# Fitting a nanobody to the helices and strand edge of an A/B barrel

A surface rich in small side chains and exposed backbone offers little to grip, so a binder must fit it closely and supply well-placed hydrogen bonds. That was the problem at this site on a stress-response A/B barrel domain-containing protein, where two helices, a loop and a strand edge lay among charged residues. All structures and binding effects were computed from models of the complex, not measured.

Target sequence: MIRHIVFFTVPEENRDAVRKGLSGLTAIPHALKLEIGENVKKDQWGNSVDFIVYGEFENEAALAAYKADPAYDLSTRTVKPLRETRVAADFNSDTAVKAPIR

Starting nanobody: QVQLVESGGALVQPGGSLRLSCAASGFSFSTASLRWYRQAPGKEREWVAAIYRILDGTTYEDSVKGRFTISRDDARNTVYLQMNSLKPEDTAVYYCAATPASVTGRGIYSDGYQHWGQGTQVTVSS

Structure prediction before any mutation:
Amino acid sequence: MIRHIVFFTVPEENRDAVRKGLSGLTAIPHALKLEIGENVKKDQWGNSVDFIVYGEFENEAALAAYKADPAYDLSTRTVKPLRETRVAADFNSDTAVKAPIR
Amino acid sequence: QVQLVESGGALVQPGGSLRLSCAASGFSFSTASLRWYRQAPGKEREWVAAIYRILDGTTYEDSVKGRFTISRDDARNTVYLQMNSLKPEDTAVYYCAATPASVTGRGIYSDGYQHWGQGTQVTVSS
């Protein structure tokens, strides 16, 4: 299973437009779970991230299909000129070190 | 239970027009994104058009741009595909699909599940 995580920083004047643009990603099939969240910003050591895209995908092919969807392109073209930074990571949860689950 | 029922498929001449309808029930239509797909004989199912709710707009596959129009009527829980200037290569079974979304207090959630209709046959032939 692939965990897809993307962080965005956004100028204050563009936050509403970016929220709407990122929320369009929920129109895309292929994810087992997809969430568009706003950072609660309670970390004492610095926390400038404004928005988080979190996705769970069965495999890399599902993630690729998600990124190839027309709604992904629409969201990206809407968000890119309005955001400051985008940092993305994908990891395979099958090879991750995990705490035991009861 | 989710249901999507397509109708309006027919035999038409090249250059003709058809309007497909898809009646939906069993989910929150007002937050769902709606799509049309098609499958020609011996080919894989392909995306044709989409209409979104949250990020309003429509998108079309290149070969149908300017000829096909997707629309929705939330009062009737129905999505439409108006097909003009039909060509023999538009011959296919047309499928309606829906991807519901949920809105929470802190974000928007989708489980990525897409619901499908049973399809309606469109044949473009002389």

Numbering is sequential along each chain and follows no antibody scheme. Residues belong to the binder unless identified as the target's.

Initially, R35 in the first binding loop, CDR1, formed a salt bridge with target D69 and a hydrogen bond to the backbone of target A27. CDR2 covered the helices, while I108 and S110 in CDR3 paired backbone to backbone with target I36 and L34.

## Trial 1

Y to L at position 52 was combined with G to Y at position 112. Y52 had rested against target A27, A71 and L74, while G112 grazed target residues 28–31. The pair was predicted to weaken binding greatly, and no reliable pose emerged. Losing the ring or crowding the loop could have been responsible.

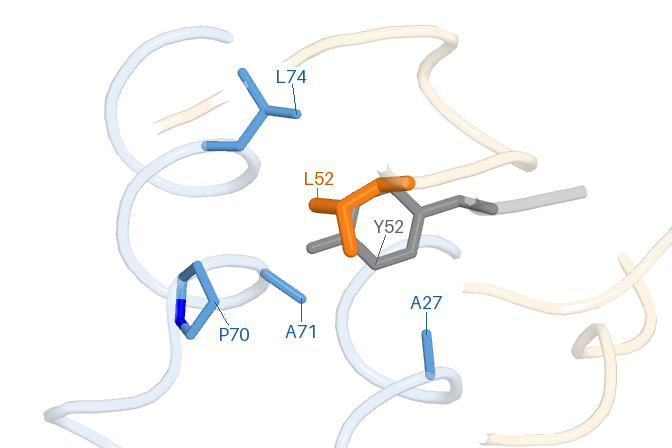
Y to L at position 52 near target A27, P70, A71 and L74, with the old side chain gray, the new orange and target residues blue. The close-ups each come from a single predicted structure, whose polar contacts are dashed; the text counts only contacts that most of the models share.

## Trial 2

Q to E at position 114 altered a CDR3 residue lying against target P29. This was predicted to weaken binding. The pose was uncertain, but the similar shapes of these side chains suggested that the added charge was unfavorable.

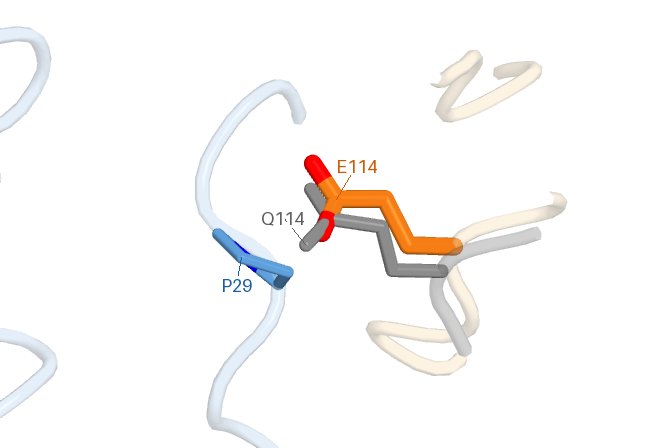
Q to E at position 114 beside target P29.

## Trial 3

Y to S at position 109 accompanied S to N at position 110. Y109 had touched target K33, and S110 had hydrogen-bonded to the backbone of target T26. Together they were predicted to strengthen binding, and both were carried forward.

S109 now met target E35. N110 kept the existing bonds and added one to the backbone of target I28, plausibly because its amide reached farther. T99 and I108 also gained packing against target P29 and I36, respectively.

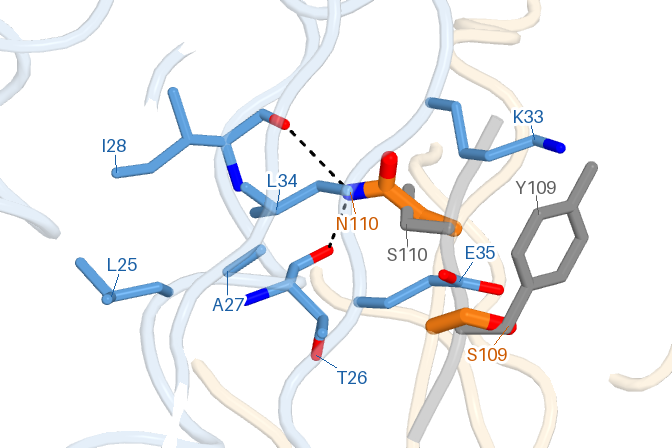
Y to S at position 109 and S to N at position 110 near target T26, I28, K33 and E35.

## Trial 4

S to A at position 33, next to target A27, came with N to S at position 110, which had bonded to target T26 and I28. Binding was predicted to weaken. A33 kept its contact, but S110 lost both bonds, the likelier cause.

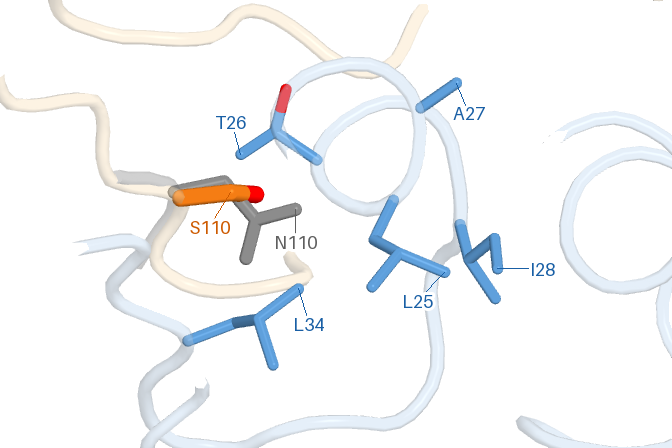
N to S at position 110 near target T26, I28 and L34.

## Trial 5

I to T at position 54 and S to F at position 109 changed residues touching target S23 and E35, respectively. Predicted binding weakened sharply. Without a dependable pose, reduced helix packing could not be distinguished from crowding at the strand.

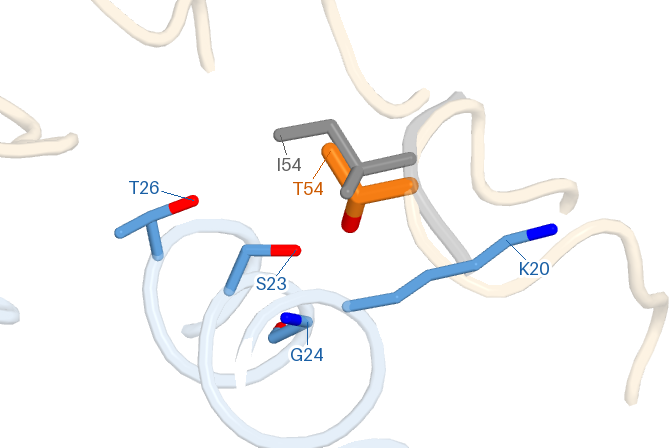
I to T at position 54 near target S23 and G24.

## Trial 6

Y to K at position 113 replaced a CDR3 residue with no consistent target contact. It was predicted to strengthen binding and joined the best design so far. K113 made no lasting contact either, so the contacts did not explain the gain.

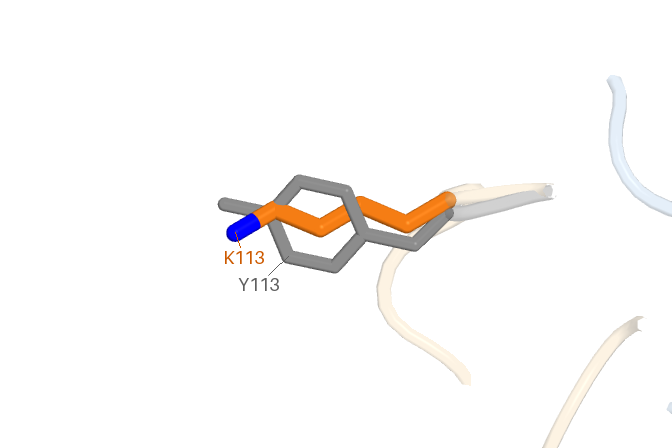
Y to K at position 113, with no target residue close enough to draw.

## Trial 7

I to D at position 54 was paired with D to Y at position 111. I54 had lain against target S23 and G24, while D111 skimmed target A31 and L32. Predicted binding was essentially unchanged, and neither was kept.

D54 retained only target S23. Y111 met target K33 and hydrogen-bonded to target E35, and D56 gained a salt bridge with target K20. Gains and losses may have cancelled.

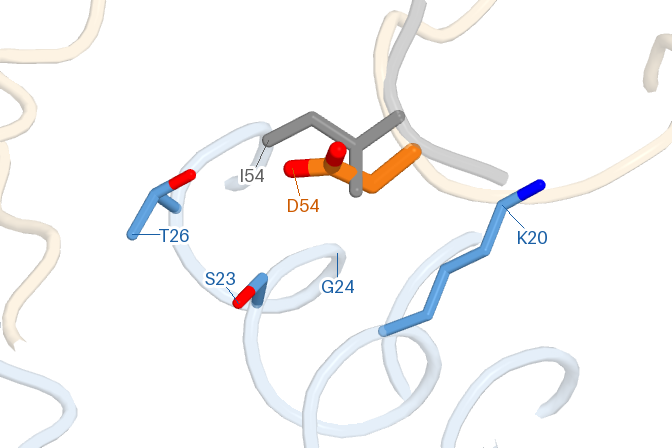
I to D at position 54 near target K20, S23 and G24.

## Trial 8

I to L at position 108 reshaped a side chain nestled against target S23, T26 and I36. The substitution was predicted to weaken binding. Leucine kept the backbone bond but packed only against target S23, and R106 lost packing against target E38. Isoleucine's branch near the backbone probably fitted better.

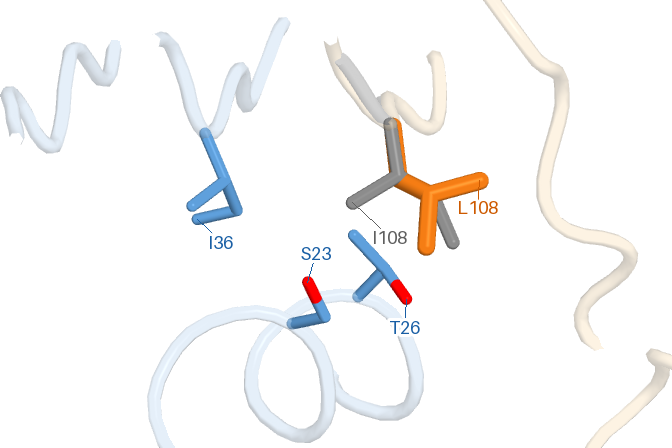
I to L at position 108 among target S23, T26 and I36.

## Trial 9

R to I at position 106 came with Q to L at position 114. R106 had formed a salt bridge with target E38, despite lying near the positive target R19, and Q114 had touched target P29. The pair was predicted to weaken binding severely. Both new residues still packed against the same partners, but the salt bridge vanished, a plausible cost.

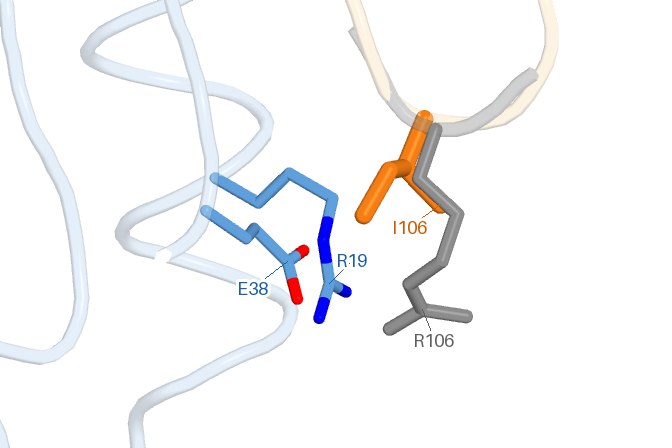
R to I at position 106 near target R19 and E38.

## Trial 10

Q to L at position 114, beside target P29, was next made alone. It was predicted to weaken binding, although L114 preserved that contact, hinting that glutamine's polar amide mattered. The larger loss in trial 9 implied an additional penalty for replacing R106.

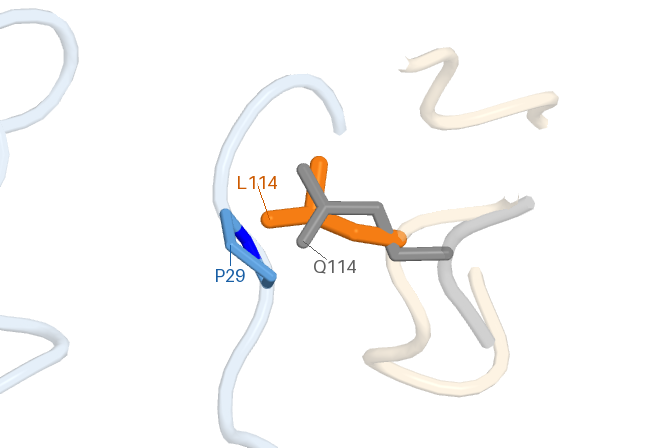
Q to L at position 114 beside target P29.

## Trial 11

S to Y at position 33 and G to F at position 112 enlarged two small residues. S33 had contacted target A27, and G112 had brushed target P29, A31 and L32. Modelled binding became much weaker, with no trustworthy pose. One or both rings probably lacked room.

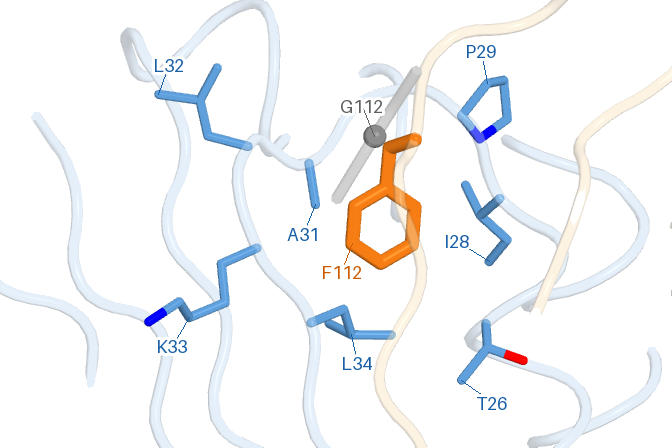
G to F at position 112 near target P29, A31 and L32.

## Trial 12

T to D at position 99 accompanied I to M at position 108. T99 had leaned on target P29, and I108 on target S23, T26 and I36. Binding was predicted to weaken. D99 only grazed the target, and M108 lost packing against target I36 while keeping the backbone bond. Either loosened fit could have contributed.

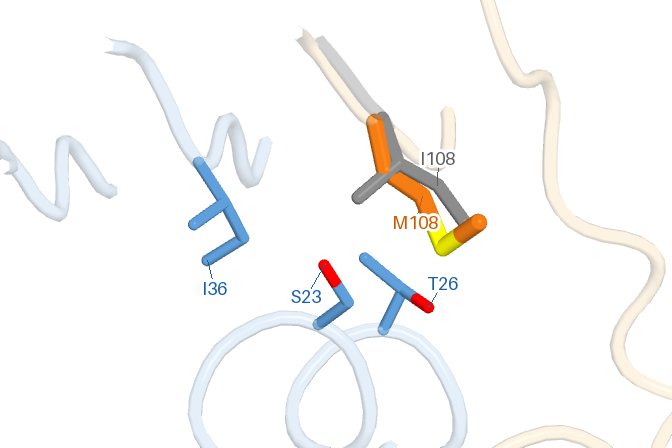
I to M at position 108 among target S23, T26 and I36.

## Trial 13

Y to M at position 52 and R to H at position 106 replaced the ring on target A27, A71 and L74 and the partner of target E38. They were predicted to weaken binding greatly. M52 retained all three contacts, whereas the shorter, mostly neutral H106 lost the salt bridge. That loss was a likely contributor, though the missing ring may also have mattered.

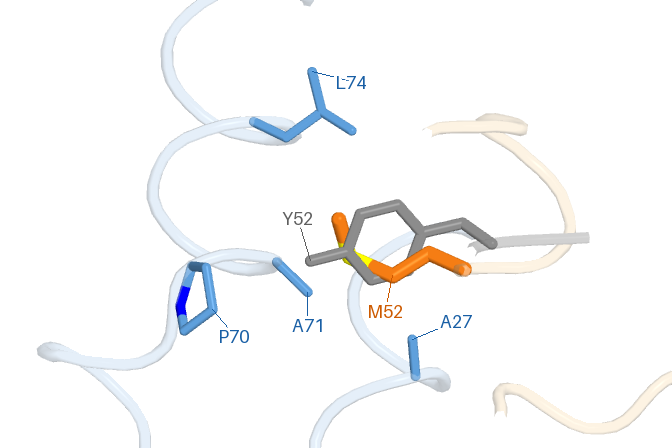
Y to M at position 52 near target A27, A71 and L74.

## Trial 14

I to L at position 54, over target S23 and G24, was combined with Q to R at position 114, against target P29. Predicted binding weakened. R114 kept its contact, but L54 scarcely reached the helix, and L55 and I108 lost some packing. Poorer fit or the added charge may have been responsible.

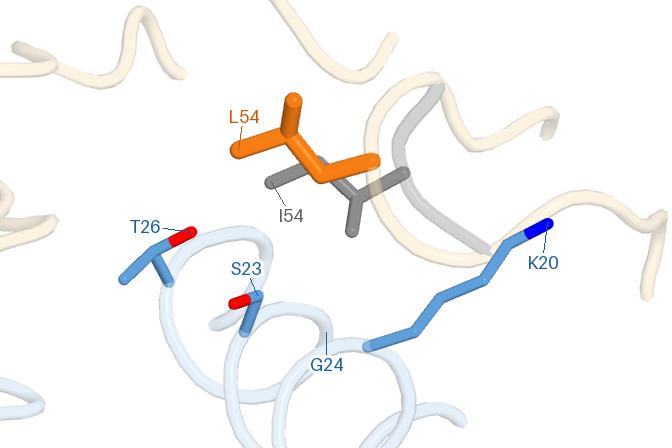
I to L at position 54 near target K20, S23 and G24.

## Trial 15

T to I at position 99, beside target P29, came with N to S at position 110, which had bonded to target T26 and I28. These were predicted to weaken binding. I99 gained packing against target I28, but S110 lacked the hydrogen bond to it, again suggesting that asparagine's reach was useful.

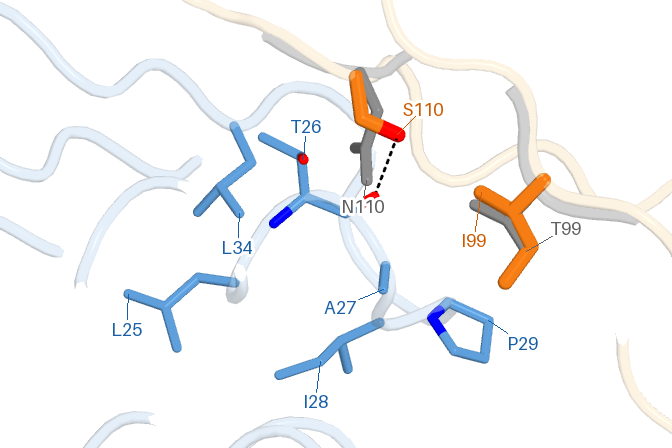
T to I at position 99 and N to S at position 110 near target T26, I28 and P29.

## Trial 16

I to Y at position 108 accompanied S to K at position 109. I108 had contacted target S23, T26 and I36, and S109 target E35. The result was weaker predicted binding. Y108 packed only against target S23, and K109 touched target E35 without forming a salt bridge. As in trial 8, lost packing seemed a likely cause.

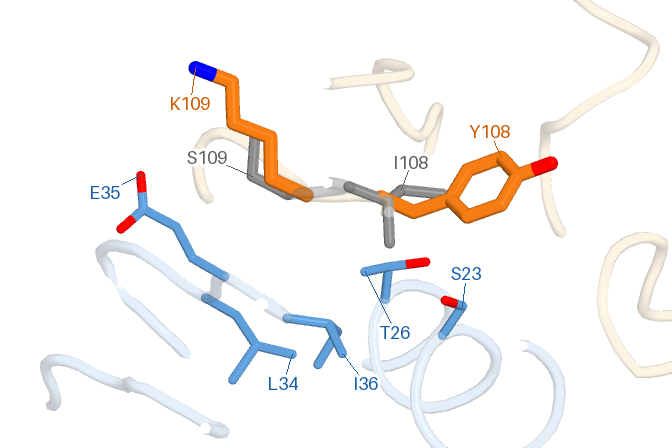
I to Y at position 108 and S to K at position 109 near target S23, T26, E35 and I36.

## Trial 17

I to G at position 54 and T to V at position 99 changed residues resting on target S23 and G24, and on target P29, respectively. Binding was predicted to weaken markedly. V99 packed against target A27 and P29, while G54 made only glancing contact. Removing that side chain may have left a gap or loosened CDR2.

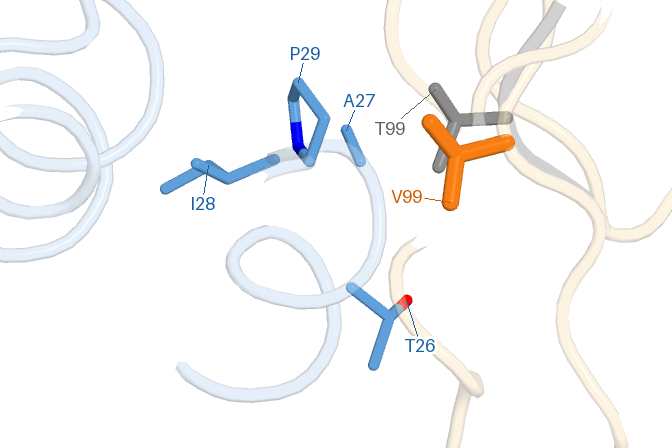
T to V at position 99 near target A27 and P29.

## Trial 18

G to A at position 57 was paired with G to T at position 107. G57 had no persistent contact, and G107 had brushed target I36. The pair was predicted to strengthen binding, and both were kept.

A57 only grazed target L74 and T107 target residues 35–37, while L55 and I108 lost some packing. Contacts thus explained little, although replacing flexible glycines may have steadied the loops.

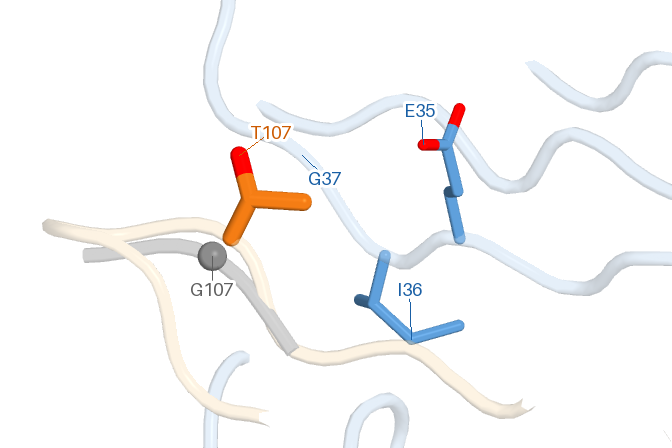
G to T at position 107 beside target E35, I36 and G37.

## What the predictions favored

The best design overall came from trial 18 and carried A57, T107, S109, N110 and K113. It was predicted to bind far more strongly than the start, with moderate confidence in its modelled interface.

Final nanobody: QVQLVESGGALVQPGGSLRLSCAASGFSFSTASLRWYRQAPGKEREWVAAIYRILDATTYEDSVKGRFTISRDDARNTVYLQMNSLKPEDTAVYYCAATPASVTGRTISNDGKQHWGQGTQVTVSS

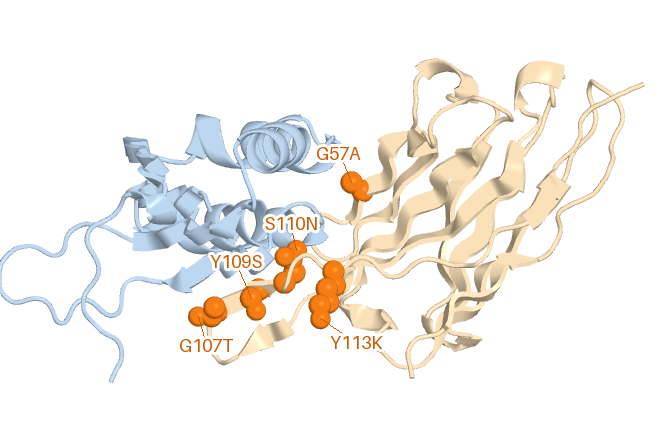
The final complex, with the target pale blue, the binder pale orange and side chains differing from the start as orange spheres.

Over the helices, the favored design packed aromatic W47 and Y52 and aliphatic I54 and L55. Along the strand, it used the backbones of I108 and N110, with isoleucine supplying branched packing and asparagine bonding to the backbone of target T26 and I28. R35, D56 and R106 complemented the charges of target D69, K20 and E38, while neutral, polar T99 and Q114 met target P29. K113 and the A57/T107 pair were favored despite little direct contact.

The predictions argued against reshaping I108, removing the charge of R106 or replacing Q114. Less certainly, because the evidence came from paired substitutions, they discouraged shortening N110, replacing Y52, placing glycine at position 54 or adding rings at positions 33 and 112.